Researcher: The target is a bacterial carrier domain-containing protein, possibly just one domain of it. The site spans helices and neighbouring loops, mixing hydrophobic side chains with many acidic ones.

The target sequence: MQDRIQDIIIHSLKELNEELEKVELENPTIETRLYGVDGVLDSLALVTLITDLEEKISEEFGKNITLADERAMSQRRSPFRDVKSLVEYIEILLKEENDE

The starting binder, a nanobody numbered sequentially along its chain: QVQLQESGGGLVAAGGSLRLSCAASGNISSVQLVGWYRQAPGKERELVASITSDGYTNYADSVKGRFTISRDNAKNTVYLAMASLKPEDTAVYYCAAREYYFDDDNYNVFPLYQYWGQGTQVTVSS

A model of the two together, with the target as the first chain:
Amino acid sequence: MQDRIQDIIIHSLKELNEELEKVELENPTIETRLYGVDGVLDSLALVTLITDLEEKISEEFGKNITLADERAMSQRRSPFRDVKSLVEYIEILLKEENDE
Amino acid sequence: QVQLQESGGGLVAAGGSLRLSCAASGNISSVQLVGWYRQAPGKERELVASITSDGYTNYADSVKGRFTISRDNAKNTVYLAMASLKPEDTAVYYCAAREYYFDDDNYNVFPLYQYWGQGTQVTVSS
Repeated sequence: MQDRIQDIIIHSLKELNEELEKVELENPTIETRLYGVDGVLDSLALVTLITDLEEKISEEFGKNITLADERAMSQRRSPFRDVKSLVEYIEILLKEENDE
Repeated sequence: QVQLQESGGGLVAAGGSLRLSCAASGNISSVQLVGWYRQAPGKERELVASITSDGYTNYADSVKGRFTISRDNAKNTVYLAMASLKPEDTAVYYCAAREYYFDDDNYNVFPLYQYWGQGTQVTVSS
């Protein structure tokens, strides 16, 4: 699950980088910083990424998720800080729909 | 309050073109994202394209190269130019607008409001 989520995120970052043209996003990794201090995304680039990921994750896993949610605020660490944090958060969201 | 009104839908032959419009009114100064979504009969609503207030765009893979999203800030209107239309593009198309709050100090973002139009039908005949 995490490997599939990571591949989607990396692909989306490379697509976004066609507009951003950041060296840091030419070969993104699990450690790539996203939003915040030392992050490569400004607020509108982050919103663009979130919108793309909500669509792609829903297609891949057949589940609707919302990344920009009050739940993201309640995490001890922001899911938007880096790729690793975002992978872990998306996995949490996907597993919660299976909790019946 | 934000009001959205879609227009430009209709019946078109496969391979044809349409341009959808989403006119926004009300207190729109804080809207950061406008998107087009579509829902075909028996399917879930899906993102087609979105554009931010700074002009960052995003497209579903199924429409890349055929659809173009754009905005006219003077008219507060977002457009979806649709070319090379296919029967699979048949759906009700919805405009949506979103407001977010950005907490730069904590590396976080959360939604404030989301607004939807009533939809416009696009039908592509084979």

Modeller: Every structure and outcome here is computed, and none is measured. Each variant is compared with its parent, the best design so far.

Researcher: In the binder's CDR3, F110 rests on target M73, and P111 on target A68 and D69. With F110L+P111H, would binding get stronger?

Modeller: No, it is predicted to weaken greatly, with no reliable pose. Either edit might disturb the packing there; this pair alone cannot separate them.

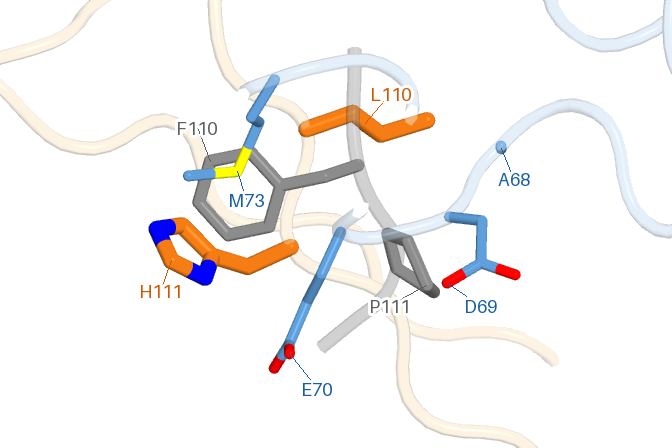
F110L+P111H on the parent's pose near target A68, D69, E70 and M73, with old side chains gray, new ones orange and target residues blue. The close-ups each come from a single predicted structure, whose polar contacts are dashed; the text counts only contacts that most of the models share.

Researcher: CDR3's Y107 touches target G36, V37 and R81, and its backbone hydrogen-bonds to S78. Is Y107N going to bind worse?

Modeller: No, about equally in the prediction, so the parent stays. Asparagine keeps the backbone bond and touches target Y35 and G36, while binder Y56 and T57 gain hydrogen bonds. The ring seems replaceable.

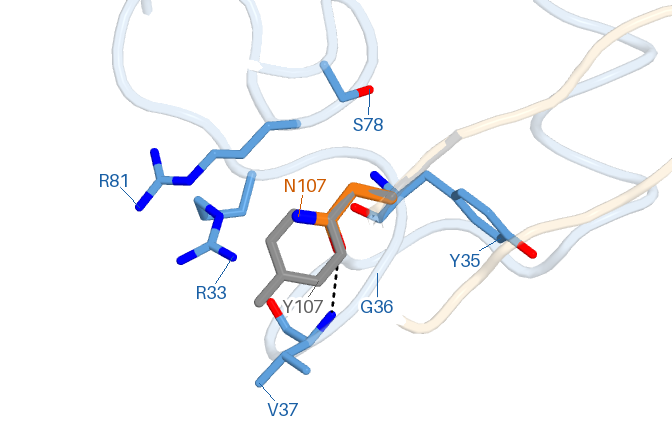
Y107N beside target Y35, G36, V37, S78 and R81.

Researcher: CDR3's F102 lies against target S43 and V47. Is binding lower or higher after F102W+Y107R?

Modeller: Much lower, as modelled, with no dependable pose. Tryptophan may crowd the helix, or arginine may fit the loop poorly.

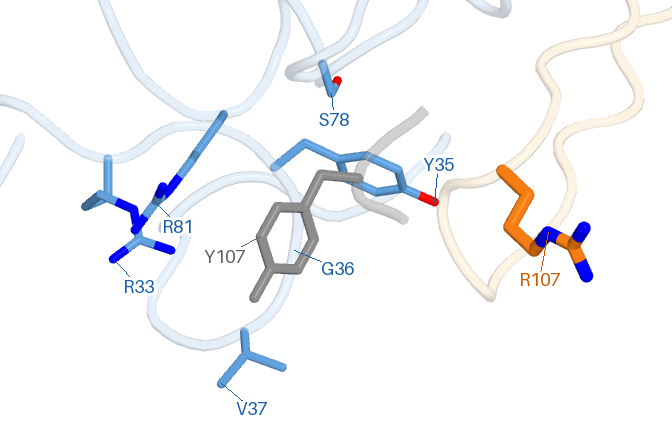
Y107R on the parent's pose near target Y35, G36, V37, S78 and R81.

Researcher: CDR1's L33 contacts target V47 and T51. Should I expect L33G to boost binding?

Modeller: No, expect a steep decline. The pose is uncertain, but glycine probably leaves a gap over the helix and loosens the binder's backbone.

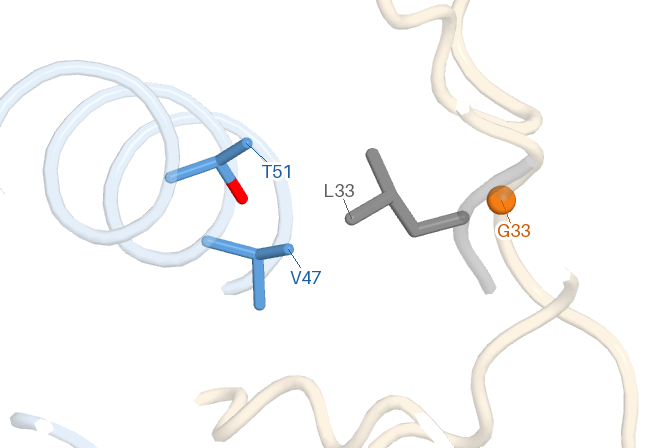
L33G on the parent's pose beside target V47 and T51.

Researcher: CDR2's Y56 spreads across target E19, L20, L44, A45 and T48. Would Y56K+Y107T, which also changes the loop-facing tyrosine, strengthen binding?

Modeller: No, predicted binding weakens sharply, without a convincing pose. Lysine's charge may not repay the loss of a broad ring, even near acidic residues, though Y107T could also be responsible.

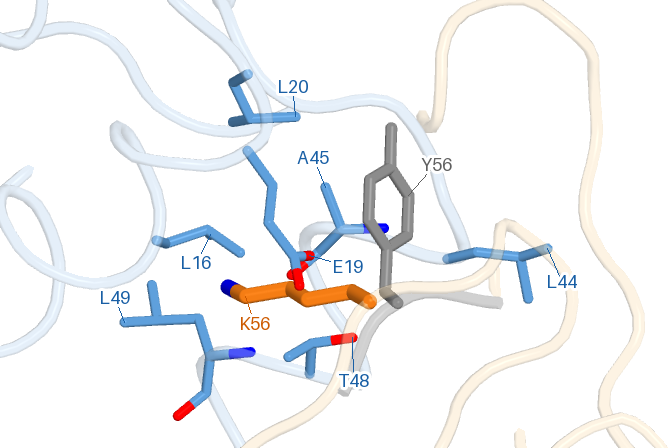
Y56K on the parent's pose among target E19, L20, L44, A45 and T48.

Researcher: Back at the binder tyrosine facing target G36, V37 and R81, is Y107L alone going to bind worse?

Modeller: Yes, far worse in the model, and its placement is unresolved. Since asparagine is tolerated, smaller size is an unlikely explanation. This spot may need a side chain with a polar group.

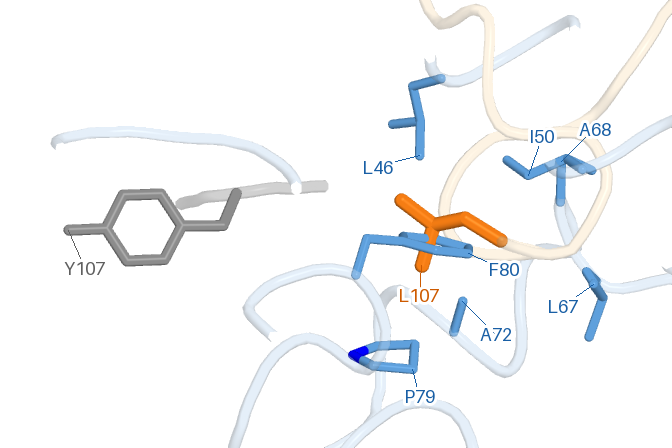
Y107L on the parent's pose, with target L46, A68, A72, P79 and F80.

Researcher: CDR3's Y100 sits against target V47 and A68. Is binding lower or higher after Y100I?

Modeller: Predicted binding is far lower, with no trustworthy pose. Short, branched isoleucine probably cannot bridge helix and loop as the ring does.

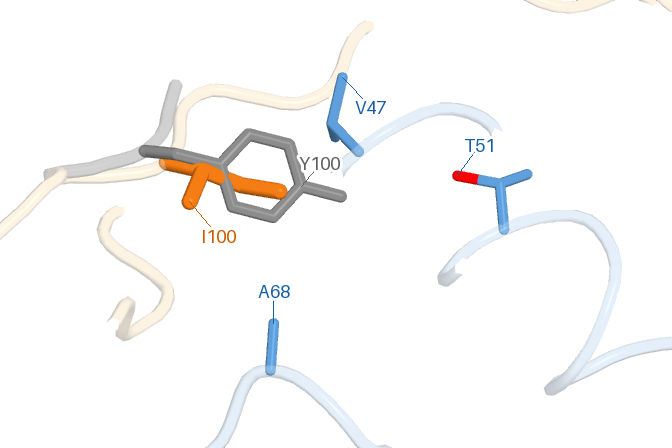
Y100I near target V47, T51 and A68.

Researcher: Should I expect a boost from F102K, replacing the binder's ring over target S43 and V47?

Modeller: No, expect a large decline, and no clear pose. Although the target is acidic overall, those two residues are uncharged, so lysine plausibly sacrifices packing without finding a partner.

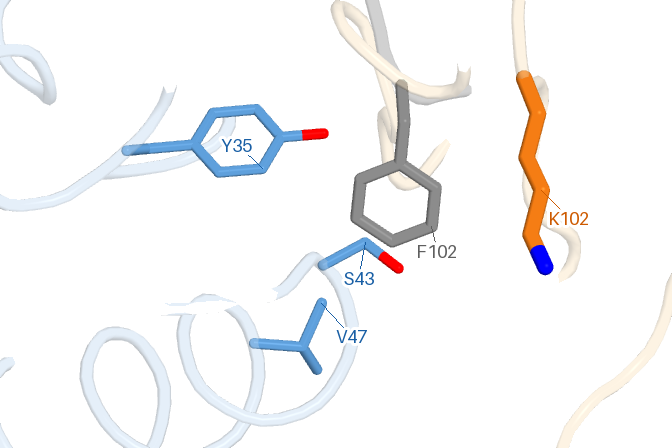
F102K on the parent's pose near target Y35, S43 and V47.

Researcher: CDR3's N108 hydrogen-bonds to the backbone of target A72. With N108I, would binding get stronger?

Modeller: No, it is predicted to stay about the same, and the edit is not kept. Isoleucine nestles against target A72, M73 and S78, which may offset the lost bond.

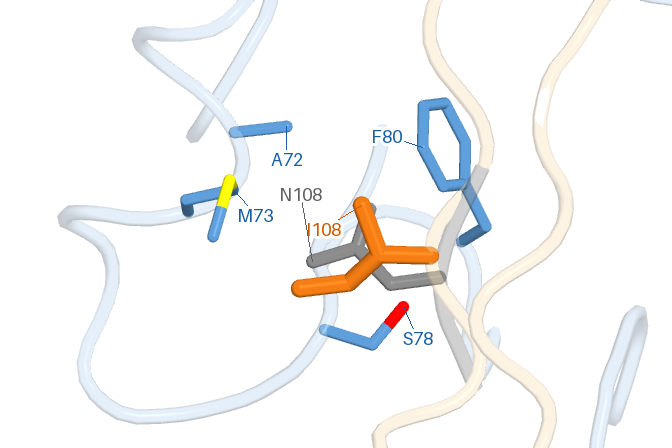
N108I beside target A72, M73, S78 and F80.

Researcher: CDR1's Q32 leans on target L44. Is Q32L going to bind worse?

Modeller: Yes, it is computed to be worse. Pairing two leucines sounds favorable, and with the pose in doubt, the contacts offer no explanation.

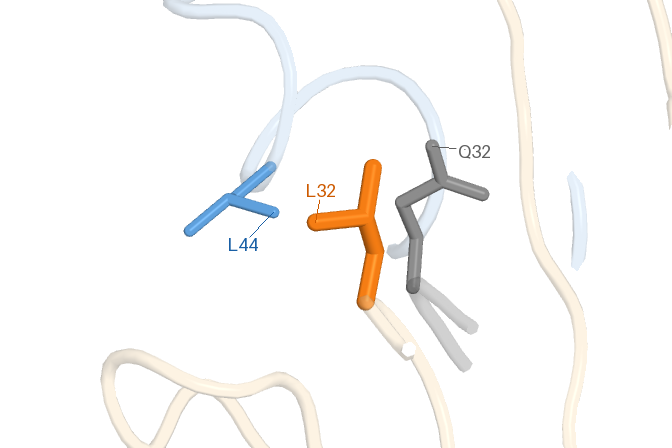
Q32L beside target L44.

Researcher: The parent's F110 still rests on target M73. Is binding lower or higher after F110L alone?

Modeller: Higher by prediction, making this the new parent. Leucine touches target D69, E70 and M73, perhaps fitting better than the rigid ring. Binder Y56 and T57 gain hydrogen bonds to target D42 and E19, though some other contacts go. This points to P111H as the likely problem in the earlier pair.

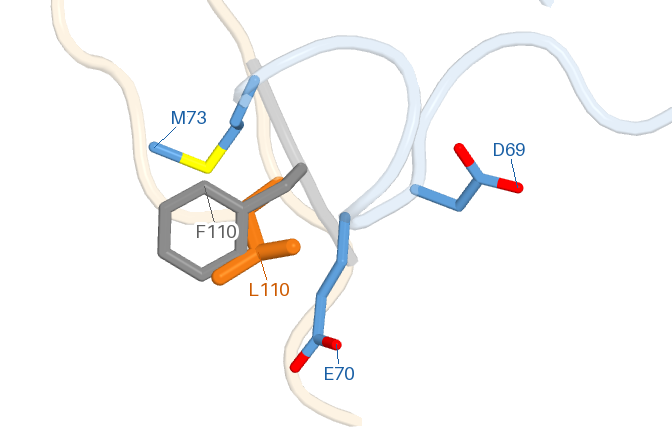
F110L beside target D69, E70 and M73.

Researcher: Binder Y100 now touches target V47, and L110 has those loop and helix contacts. Should I expect Y100H+L110I to boost binding?

Modeller: No, expect a severe decline, with the pose unsettled. Histidine offers less hydrophobic surface and isoleucine branches nearer the backbone; either could spoil the fit.

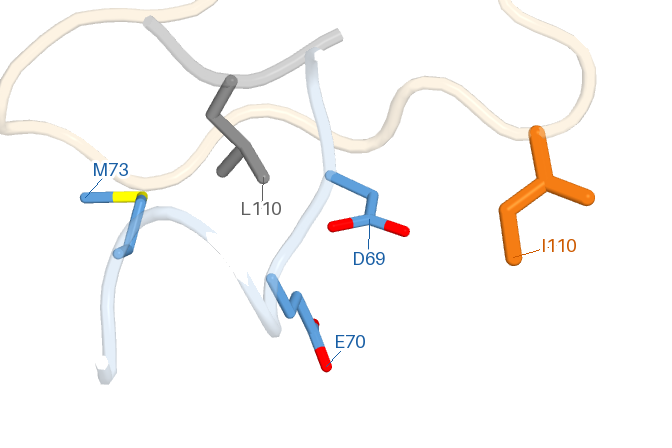
L110I on the parent's pose near target D69, E70 and M73.

Researcher: CDR2's D54 touches target L44 and lies near the similarly charged target D42. Would D54E make binding stronger?

Modeller: No, modelled binding weakens instead. Glutamate still touches L44, but binder Y56 loses its hydrogen bond to D42. The longer acid may disturb that arrangement.

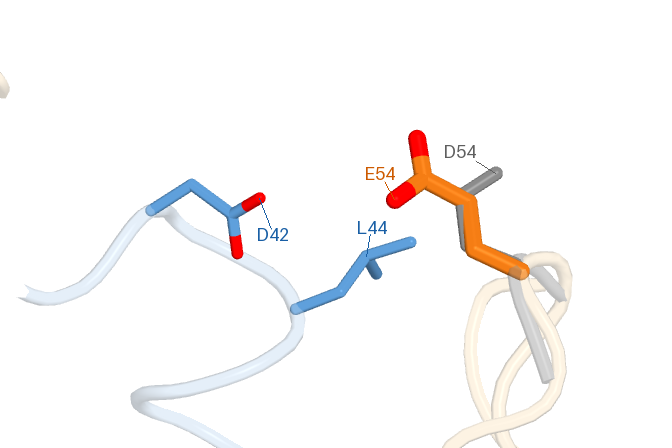
D54E near target D42 and L44.

Researcher: CDR3's D104 contacts target Y35. Is D54N+D104P, changing both binder aspartates, going to bind worse?

Modeller: No, it is predicted to bind better, and both edits carry forward. N54 still touches target L44, and P104 target Y35. Removing two negative charges may ease repulsion from this acidic target, and proline may steady CDR3, but neither edit can be credited alone.

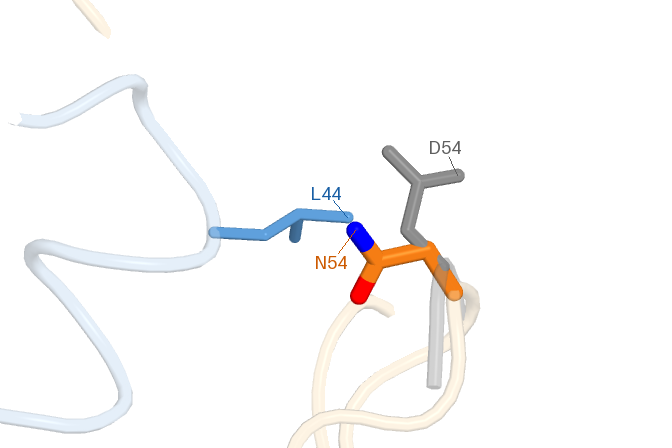
D54N beside target L44.

Researcher: Binder P111 now rests on target A68. Is binding lower or higher after P111L?

Modeller: Much higher in the prediction, so this becomes the parent. L111 forms a backbone-to-backbone hydrogen bond with A68, while binder L33 and L110 regain contact with target T51 and D69. Leucine has the backbone NH that proline lacks, which probably helps. Histidine has one too, yet fares badly alongside F110L, so the side chain presumably matters as well.

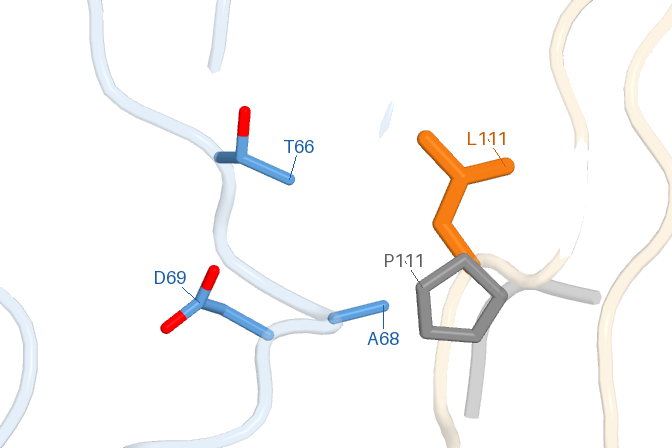
P111L near target T66, A68 and D69.

Researcher: Binder Y56 covers target E19, L20, L44 and A45 and bonds to D42. Binder N108 bonds to target A72 and touches M73 and S78. Should I expect Y56D+N108L to boost binding?

Modeller: No, expect a decline. D56 only grazes target L44, A45 and T48, and L108 keeps just M73. Lost ring packing, added negative charge and lost hydrogen bonds could all contribute.

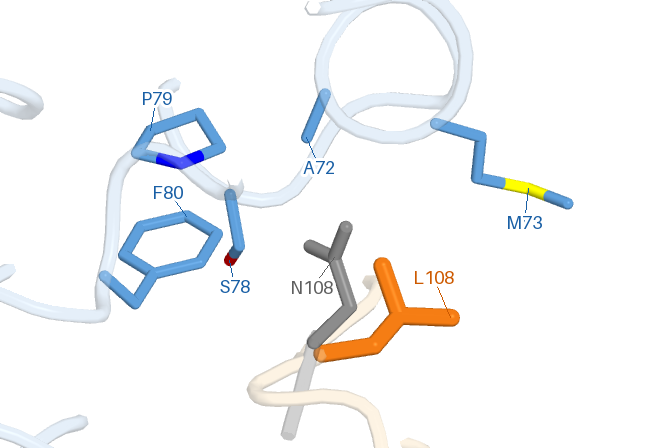
N108L near target A72, M73, S78, P79 and F80.

Researcher: CDR2's S50 just brushes target T51. With S50Y, would binding get stronger?

Modeller: No, it is predicted to weaken. Tyrosine contacts target T48 and T51 and hydrogen-bonds to T48's backbone, but the binder's framework L47 loses its contact with T51 and its backbone bond to target E55. The ring seems to displace a useful neighbour.

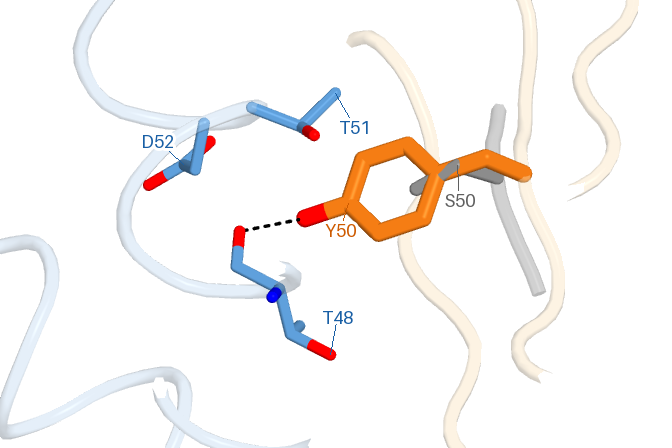
S50Y beside target T48, T51 and D52.

Researcher: Which design comes out best overall?

Modeller: The one carrying D54N+D104P+F110L+P111L. It is predicted to bind far better than the start, with a confidently modelled interface.

Its sequence: QVQLQESGGGLVAAGGSLRLSCAASGNISSVQLVGWYRQAPGKERELVASITSNGYTNYADSVKGRFTISRDNAKNTVYLAMASLKPEDTAVYYCAAREYYFDPDNYNVLLLYQYWGQGTQVTVSS

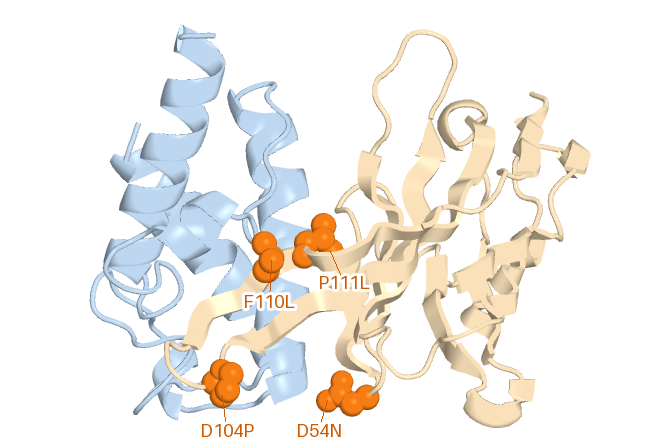
The final complex, with the target pale blue, the binder pale orange and side chains that differ from the start as orange spheres.

Researcher: What does this target want from a binder?

Modeller: The predictions favor covering the helical face around target L44, V47 and T51 with binder L33 and aromatic rings at 56, 100 and 102, while keeping glutamine at 32 and a small residue at 50. Binder R98 and K64 form salt bridges with target E54 and E15, though no variant tests them.

Along target A68 to M73, they favor leucines at binder 110 and 111, the first for packing and the second with a backbone hydrogen bond. Neutral residues at binder 54 and 104 are favored as a pair. Binder position 107 accepts tyrosine or asparagine, and 108 asparagine or isoleucine.

They disfavor leucine at 107, a longer acid at 54, stripping away the side chain at 33, trading the central rings for smaller or charged residues, and adding bulk that gains contacts at a neighbour's expense.